Designing a minibinder for the regulatory protein CysB

Target, CysB from Gammaproteobacteria: MMPCYRWNRSIVVPKDHPLAQLSTLTLEEVAKYPLVTYVFGFTGRSKLDDAFNRQELTPRVVFTATDADVIKTYVRLGLGVGIVATMAYDNQLDADLVKLDASHLFEASTTRIGIRRGAFLRGYMYDFVELFAPHLTPEVVDQCLKQQNKAELEEYFASFEIPTY

Starting binder: GDSLLERLRRLARRAERHGDGRAFYALLRILEKAGPESREKAREILADLAPFFIIEDDDEEPSDSFDRAVQDLEDYLRS

The predicted pose of the binder on its target:
């Protein structure tokens, strides 16, 4: 499992929502509203749950989805406050929604890429990985395939500069 | 008619707007580099990338985002 990039979250709300009026966004204020966010076990959902749990808050999650377009659709319908990956907000297509940076509220997640058993790597597969994550050059990928465990892999990448979005 | 690559480029621009563009864009760049002559050849290349999987955070099951990108491209190639 090779790290590709780290990513943060934002809260999306309709225009004029009370959360958009706050000078400082807090989990306590967010928890006052019904939430629409990601399904358990996907898209960093555990880090959302951990953040609320550490502050002893029990948010009211009224809908979950596997992709941000569905989350944003329910936010537009007024069902609740959306929590999405920041990169899932588009300044043009989502201009009807307000994006509130939540990188201070939740721990950043790390997206990783892996290769299922038995696959032979070919030139275009190496190219795909490098296009997806530029630091994952063929040499780096081959080195990762030699690693015996997750600890060795983590140590190997400790000195790498991995982008955050 | 539009060439296959030209249709794929239009699809990439749409995917960027929907937030699943990173994997989709990477797939399209691979298809451009390989230069497939037909939709069937493009689908063969996509099938060869099937061993990859993406995990969006620690201790999670593989994400559907990569598989959805592949499926979106396959659906477009069939239309």
């Amino acid at each position: 499992m090779m790290p590709c990039y780290r990513w943060n979250r934002s809260i999306v709300v309709p225009k004029d929502h009370p959360l958009a009026q706050l000078s400082t966004l807090t989990l306590e204020e967010v928890a006052k509203y019904p939430l629409v966010t990601y399904v358990f076990g996907f898209t960093g959902r555990s880090k959302l749950d951990d953040a609320f749990n550490r502050q002893e808050l029990t948010p009211r999650v009224v809908f979950t989805a596997t992709d941000a377009d569905v989350i944003k659709t329910y936010v537009r319908l007024g069902l609740g406050v959306g929590i999405v990956a920041t990169m899932a907000y588009d300044n043009q297509l989502d201009a009807d929604l307000v994006k509130l940076d939540a990188s201070h509220l939740f721990e950043a997640s790390t997206t990783r890429i892996g290769i299922r058993r038995g696959a032979f790597l070919r030139g275009y597969m190496y190219d795909f990985v490098e296009l997806f994550a530029p630091h994952l050059t063929p040499e780096v990928v081959d080195q990762c395939l030699k690693q015996q465990n997750k600890a060795e892999l983590e140590e190997y990448f400790a000195s790498f500069e991995i982008p955050t979005y | 008619g539009d060439s296959l690559l030209e249709r794929l480029r239009r699809l990439a621009r749409r995917a960027e707007r929907h937030g699943d563009g990173r994997a989709f864009y990477a797939l399209l760049r691979i298809l451009e580099k390989a230069g497939p002559e037909s939709r069937e050849k493009a689908r063969e290349i996509l099938a060869d990338l099937a061993p990859f999987f993406i995990i969006e955070d620690d201790d999670e099951e593989p994400s559907d985002s990569f598989d959805r990108a592949v499926q979106d491209l396959e659906d477009y190639l069939r239309s």

All structures and outcomes here are computed predictions of the binding interface, not measurements.

1. Problem: Binder Arg22 touches target Tyr5 and Phe132, hydrogen-bonding to the latter's backbone. Binder Ile55 meets target Met1, while binder Arg68 has no steady partner. Say whether p.Arg22Gln/p.Ile55Phe/p.Arg68Gln hurts or helps predicted binding. Solution: It hurts, so the starting binder remains the current lead. Gln22 still touches both rings but loses the hydrogen bond, a possible cause, while Phe55 keeps the old contacts.

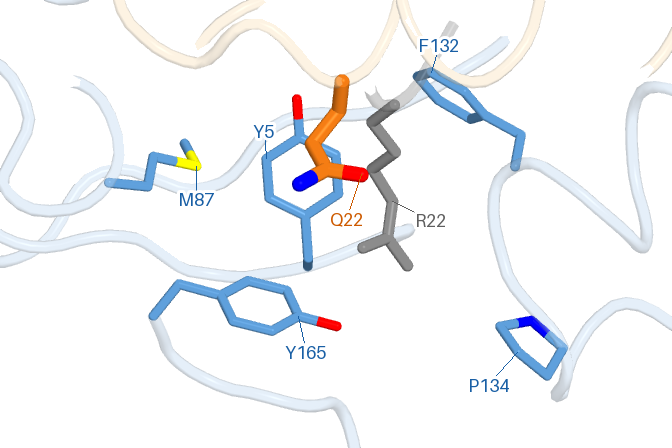
Binder p.Arg22Gln near target Tyr5 and Phe132, with the old side chain gray, the new one orange and target residues blue. These views use one predicted model apiece and draw its polar contacts as dashes; the discussion ignores those that don't recur across predictions.

2. Problem: Binder Pro51 touches target Ala119, Phe52 fills a hydrophobic patch around target Met125 and Phe128, and Asp57 forms a salt bridge with target Lys47. Is my colleague right that p.Pro51Phe/p.Phe52Gln/p.Asp57Gln binds more poorly than the current lead? Solution: No, predicted binding is comparable, and the lead stays. The binder shifts, bringing Phe51 against target Arg116 and Gln57 to target Trp7 and Thr111. Binder Phe53 moves onto the hydrophobic patch, perhaps compensating for the lost ring.

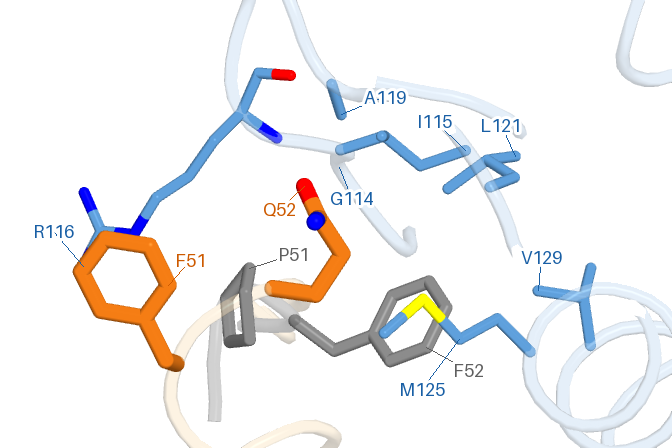
Binder p.Pro51Phe/p.Phe52Gln near target Arg116, Ala119 and Met125.

3. Problem: In the binder's strand, Phe53 lies against target Met1 and Gly114 through Arg116, and Ile55 against target Met1. Suppose p.Phe53Tyr/p.Ile55Tyr were introduced. What would happen to binding? Solution: Little change is predicted, and neither mutation is kept. Tyr53 hydrogen-bonds to target Arg116 but loses some packing. Both positions keep their backbone hydrogen bonds, which may explain the tolerance.

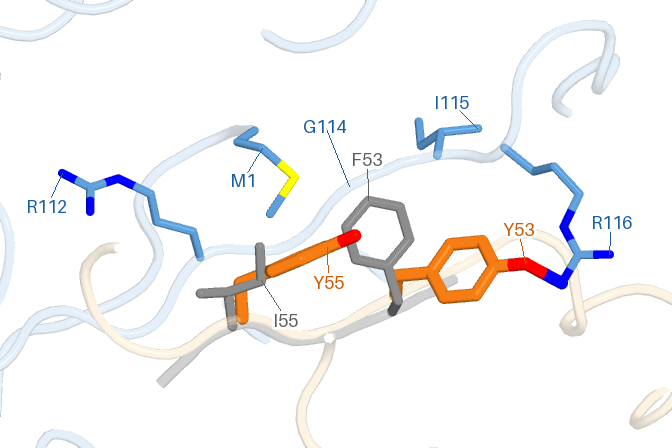
Binder p.Phe53Tyr/p.Ile55Tyr near target Met1, Arg112 and Arg116.

4. Problem: Binder Arg17 touches target Leu93, Pro51 meets target Arg116 and Ala119, and Glu61 grazes target Gly41 and Phe42. Does p.Arg17Phe/p.Pro51Ala/p.Glu61Arg make this a weaker binder? Solution: No, a stronger one in the model, and it becomes the current lead. Ala51 keeps the backbone bond to target Arg116, and Phe17 only brushes target Asp90. Arg61 rests against target Phe42, a plausible gain since arginine suits aromatic faces, but no mutation is tested alone.

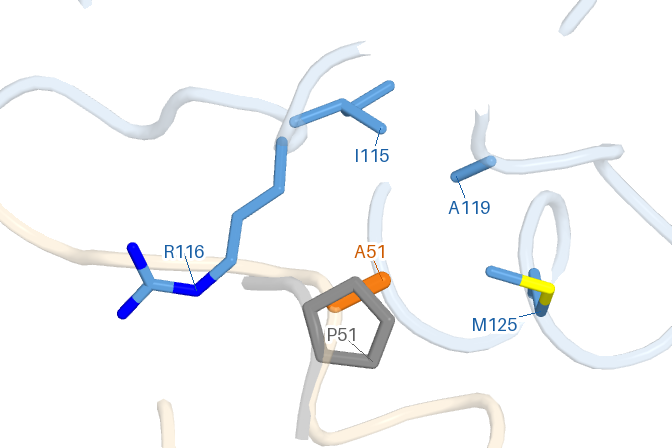
Binder p.Pro51Ala near target Arg116 and Ala119.

5. Problem: Binder Arg29 touches target Leu131, Asp48 bonds with target Arg122 and Tyr124, and Phe52 fills the hydrophobic patch. What happens to binding when the binder carries p.Arg29Ile/p.Asp48Glu/p.Phe52Met? Solution: Predicted binding deteriorates, and the design is dropped. Ile29 and Glu48 preserve their contacts, but Met52 reaches only target Phe128. Leaving the patch underfilled, with no other ring moving in, is the likely cost.

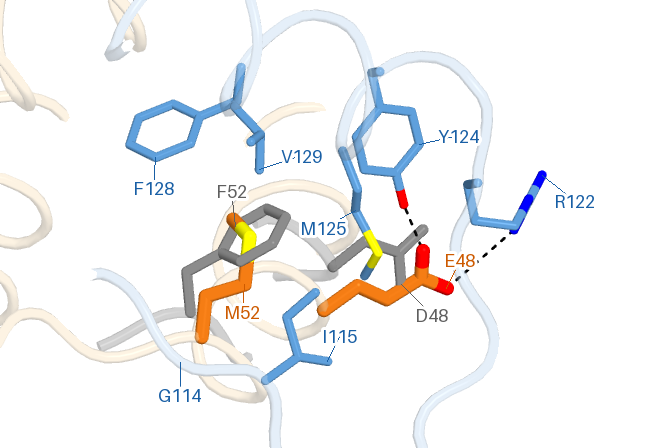
Binder p.Asp48Glu/p.Phe52Met near target Arg122, Tyr124 and Phe128.

6. Problem: Binder Leu49 sits against target Met125 and Phe128, while Ile55 touches target Met1 and pairs with the backbone of target Arg112. Say whether p.Leu49Asp/p.Ile55Asn hurts or helps. Solution: It hurts predicted binding badly, and the lead stays. The binder cannot be placed reliably, so its contacts are unknown. A charge against hydrophobic side chains is generally costly, though Asn55 may also contribute.

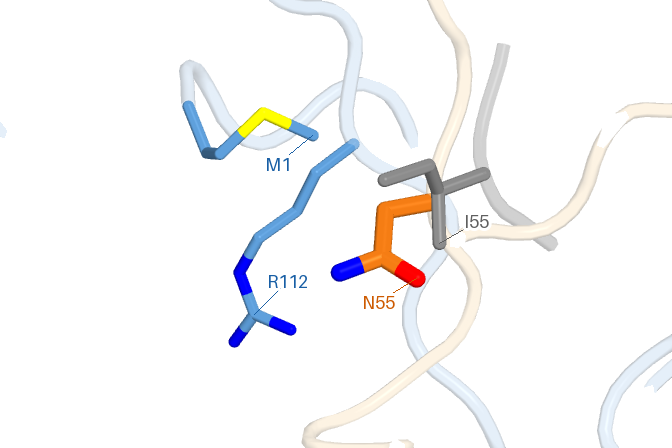
Binder p.Ile55Asn near target Met1 and Arg112.

7. Problem: Binder Ala26 touches target Phe128 and Leu131, and Phe53 lies along the target's strand at Gly114. My colleague thinks p.Ala26Thr/p.Phe53Tyr binds more poorly than the current lead. Is that true? Solution: No, it is predicted to bind more strongly, and both mutations are carried forward. Tyr53 keeps the old contacts, while the larger Thr26 also reaches target Phe132. That fuller packing may help, although the mutations are not separated.

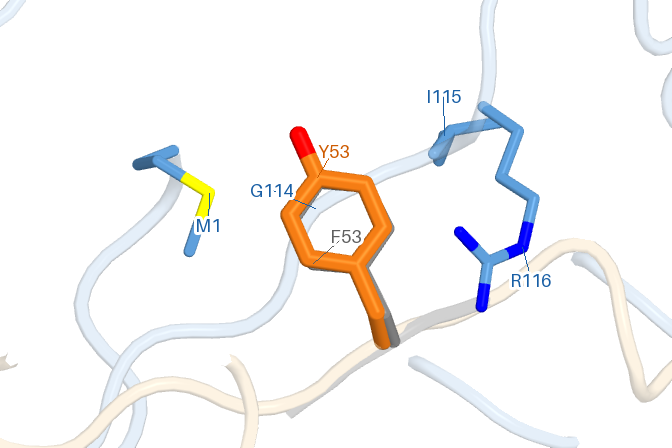
Binder p.Phe53Tyr near target Met1, Gly114, Ile115 and Arg116.

8. Problem: Binder His18 has no steady partner, while Arg22 engages target Tyr5 and Phe132. Suppose the binder acquired p.His18Asn/p.Arg22Pro. How would binding respond? Solution: It is expected to weaken, so the lead stays. Asn18 meets target Asp67, but Pro22 only skims the rings and may strain its helix. As with glutamine here, the lost hydrogen bond to target Phe132 could matter.

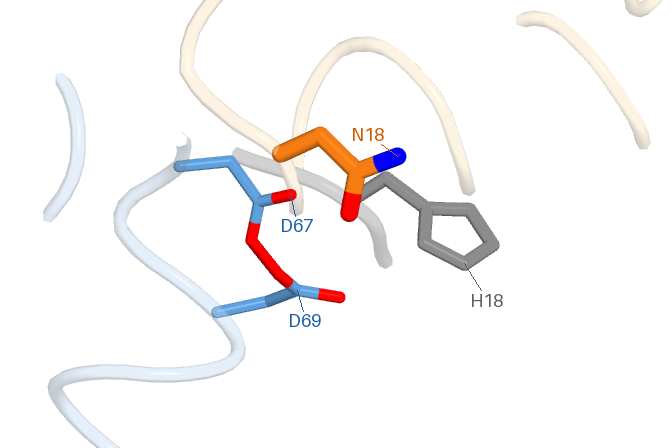
Binder p.His18Asn near target Asp67 and Asp69.

9. Problem: Binder Ala23 grazes target Phe128 and Phe132, Phe52 occupies the hydrophobic patch, and Arg68 now hydrogen-bonds to target Thr66. Does p.Ala23Val/p.Phe52Lys/p.Arg68Ser weaken the binder? Solution: Yes, predicted binding is weaker, and the lead stays. Val23 settles against target Phe132, Ser68 loses contact, and in a shifted pose Lys52 turns toward target Ala119 and Phe120. Lysine probably suits the patch poorly, even with binder Tyr53 edging in.

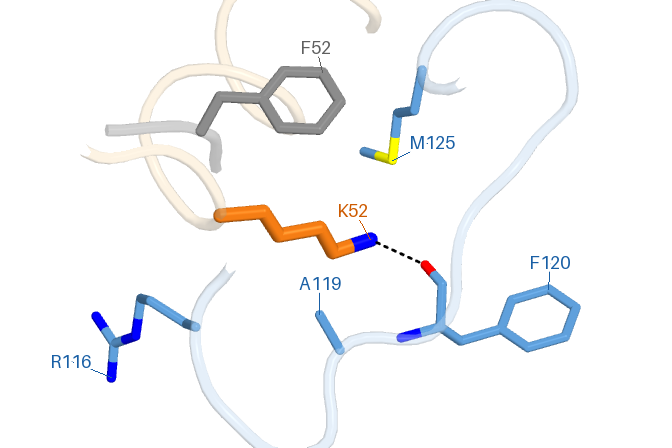
Binder p.Phe52Lys near target Ala119, Phe120 and Met125, with the old binder overlaid on the new pose.

10. Problem: Binder Ile45 touches target Tyr124, and the backbone of Ala50 hydrogen-bonds to target Arg116. What happens to binding with p.Ile45Gln/p.Ala50Asp? Solution: Predicted binding deteriorates sharply, and neither mutation is kept. Both contacts survive, and binder Ile30's departure from target Tyr124 hardly explains so large a drop. The polar replacements might disturb the binder's own helix packing.

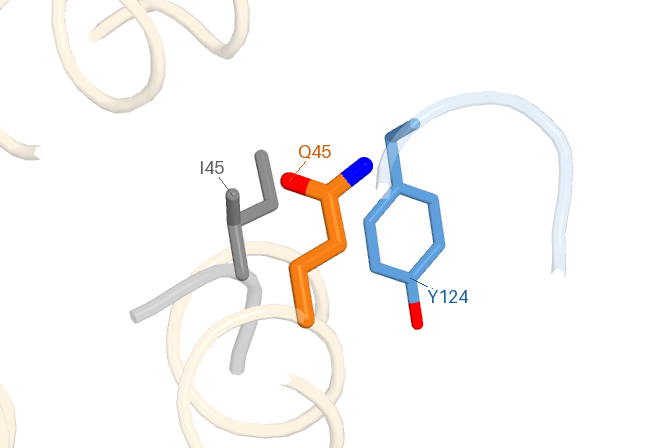
Binder p.Ile45Gln beside target Tyr124.

11. Problem: Binder Asp20 brushes target Ala88, and Ile54 rests on target Phe132. Say whether p.Asp20Gly/p.Ile54Ser hurts or helps. Solution: It greatly hurts predicted binding, so the lead stays. Gly20 has no steady partner, and Ser54 leaves target Phe132 to pair with the backbone of target Gly114. The binder shifts, losing the bonds from its Ala50 and Ala51 to target Arg116. Ile54 may anchor the strand, though glycine could also loosen its own helix.

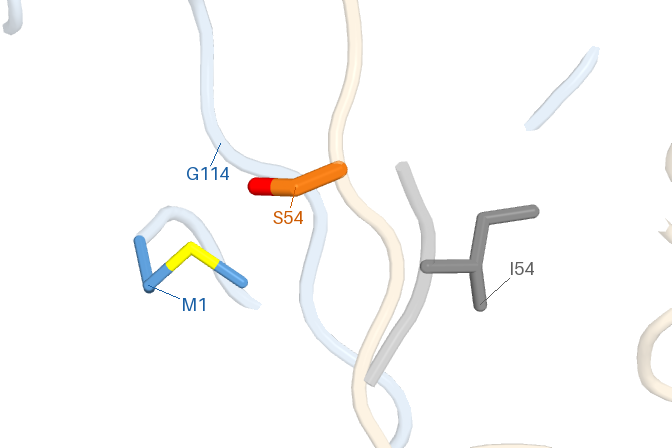
Binder p.Ile54Ser near target Met1 and Gly114, with the old binder overlaid on the new pose.

12. Problem: Binder Glu16 grazes target Asp69, Ile30 touches target Tyr124, Asp127 and Phe128, and Leu49 meets target Met125 and Phe128. Does p.Glu16Pro/p.Ile30Val/p.Leu49Thr bind more poorly, as my colleague believes? Solution: No, modelled binding is comparable, and the lead stays. Val30 keeps both aromatic partners, while Pro16 and Thr49 make no steady contact. A new salt bridge from binder Asp58 to target Lys150 may offset the lost packing.

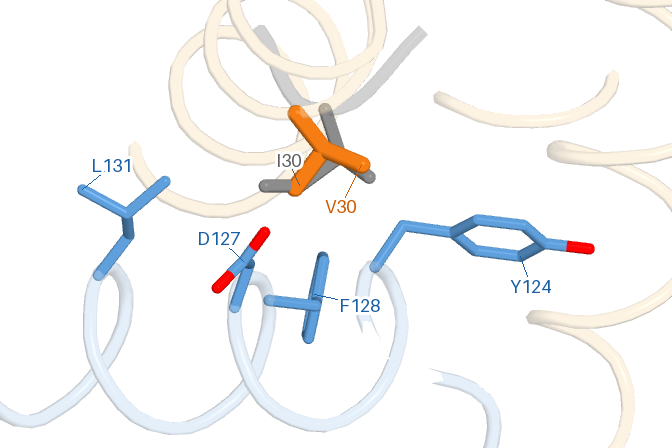
Binder p.Ile30Val near target Tyr124, Asp127 and Phe128.

13. Problem: Binder Leu49 touches target Met125 and Phe128, and Asp57 bonds with target Lys47, Ser109 and Thr110. Suppose p.Leu49Ser/p.Asp57Ser were introduced. What would binding do? Solution: It would weaken, by prediction, so the design is set aside. Ser49 loses contact, and Ser57 retains only a hydrogen bond to target Ser109. Earlier designs tolerate Thr49 and Gln57, so serine may be too small to compensate at either position.

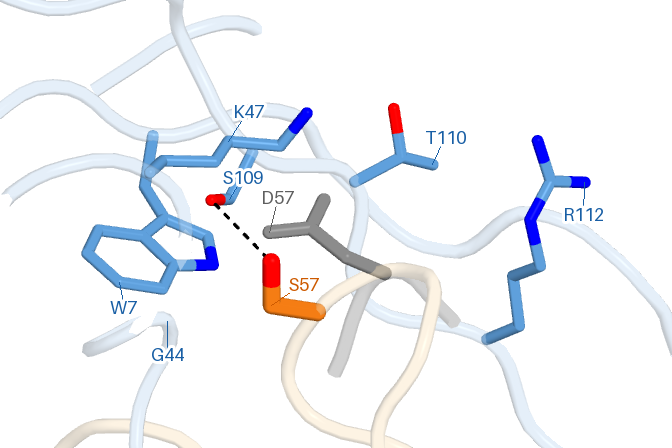
Binder p.Asp57Ser near target Lys47, Ser109 and Thr110.

14. Problem: Binder Asp20 skims target Ala88, Thr26 touches target Phe128, Leu131 and Phe132, and Tyr53 covers target Met1 and Gly114 through Arg116. Does p.Asp20Val/p.Thr26Met/p.Tyr53Gly make a weaker binder? Solution: Yes, a much weaker one in the model, and the lead stays. Val20 lacks a partner, Met26 misses target Phe132, and Gly53 keeps only its backbone bond. Removing the ring probably costs both packing and strand rigidity, though the other mutations may contribute.

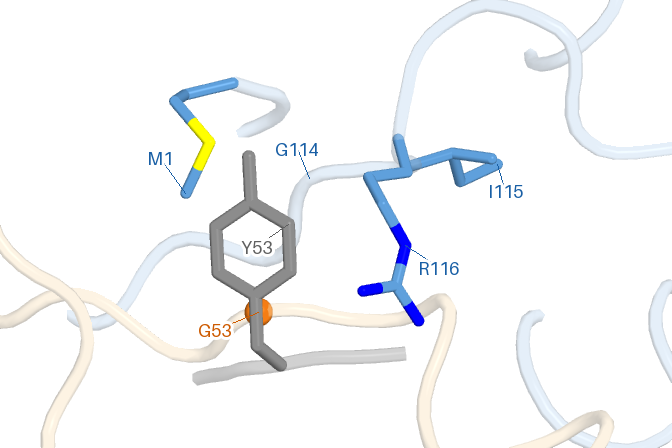
Binder p.Tyr53Gly near target Met1, Gly114, Ile115 and Arg116.

15. Problem: Binder Glu16 grazes target Asp69, Glu56 hydrogen-bonds to target Trp7 and Thr111, and Asp58 has no steady partner. What happens to binding under p.Glu16Pro/p.Glu56Pro/p.Asp58Glu? Solution: Predicted binding improves, making this the current lead. Pro16 meets target Asp67, Pro56 holds target Trp7 and Thr111 through its backbone, and Glu58 reaches target Lys150 despite the like charge of nearby target Glu154. The pose shifts, trading some helix packing for contacts from binder Phe17 and His18. Stiffer loops and the salt bridge may both help.

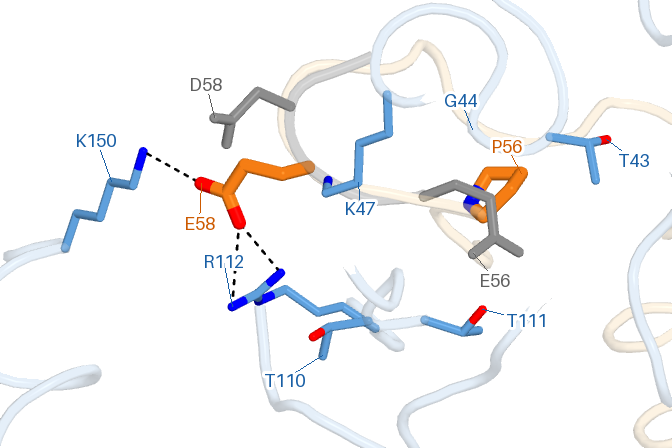
Binder p.Glu56Pro/p.Asp58Glu near target Thr111 and Lys150.

16. Problem: Binder Leu5 has no steady partner, Phe17 now nestles against target Trp7, Thr43 and Thr111, and Asp57 pairs with target Lys47. Say whether p.Leu5Val/p.Phe17Arg/p.Asp57Ser hurts or helps. Solution: It hurts predicted binding, and the lead stays. Val5 and Arg17 make no steady contact, and Ser57 bonds only to the backbone of target Gly44. Losing the ring's packing and the salt bridge probably outweighs the helix contacts regained.

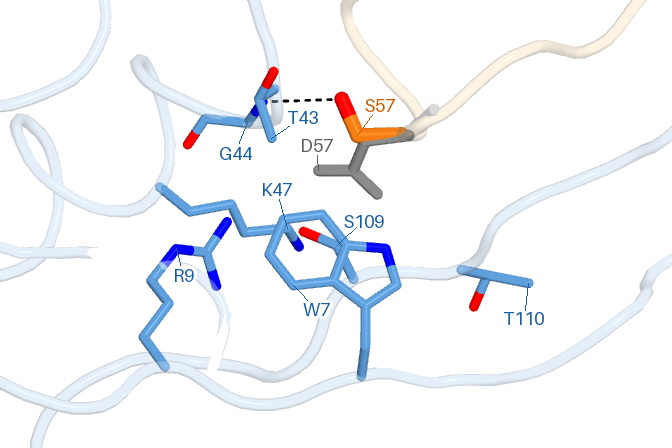
Binder p.Asp57Ser near target Gly44, Lys47 and Ser109.

The best design overall is design 15, predicted to bind far better than the start, with a confidently modelled interface. It carries p.Glu16Pro/p.Arg17Phe/p.Ala26Thr/p.Pro51Ala/p.Phe53Tyr/p.Glu56Pro/p.Asp58Glu/p.Glu61Arg.

Final binder: GDSLLERLRRLARRAPFHGDGRAFYTLLRILEKAGPESREKAREILADLAAFYIIPDEDERPSDSFDRAVQDLEDYLRS

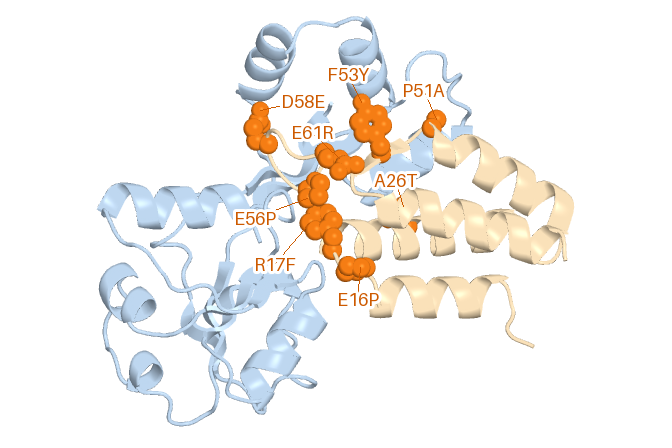
The final complex, with the target pale blue, the binder pale orange and side chains that differ from the start as orange spheres.

The predictions favor a binder strand that pairs with the backbone of target Arg112 and Gly114, with rings at binder positions 52 and 53 and isoleucine at 54. Together with binder Thr26, Ile30 and Leu49, these cover the target's hydrophobic surface around Ile115, Met125, Phe128 and Phe132. Around that core, they favor binder Arg22 at target Phe132, a ring at binder position 17 by target Trp7, and acids at binder positions 48, 57 and 58 facing target Arg122, Lys47 and Lys150. Prolines suit binder loop positions 16 and 56.

Since the mutations come in groups, these preferences are inferences. The predictions argue against aspartate at binder position 49, methionine or lysine at 52, glycine at 53, serine at 49, 54 or 57, glutamine or proline at 22, and polar replacements at 45 and 50 together.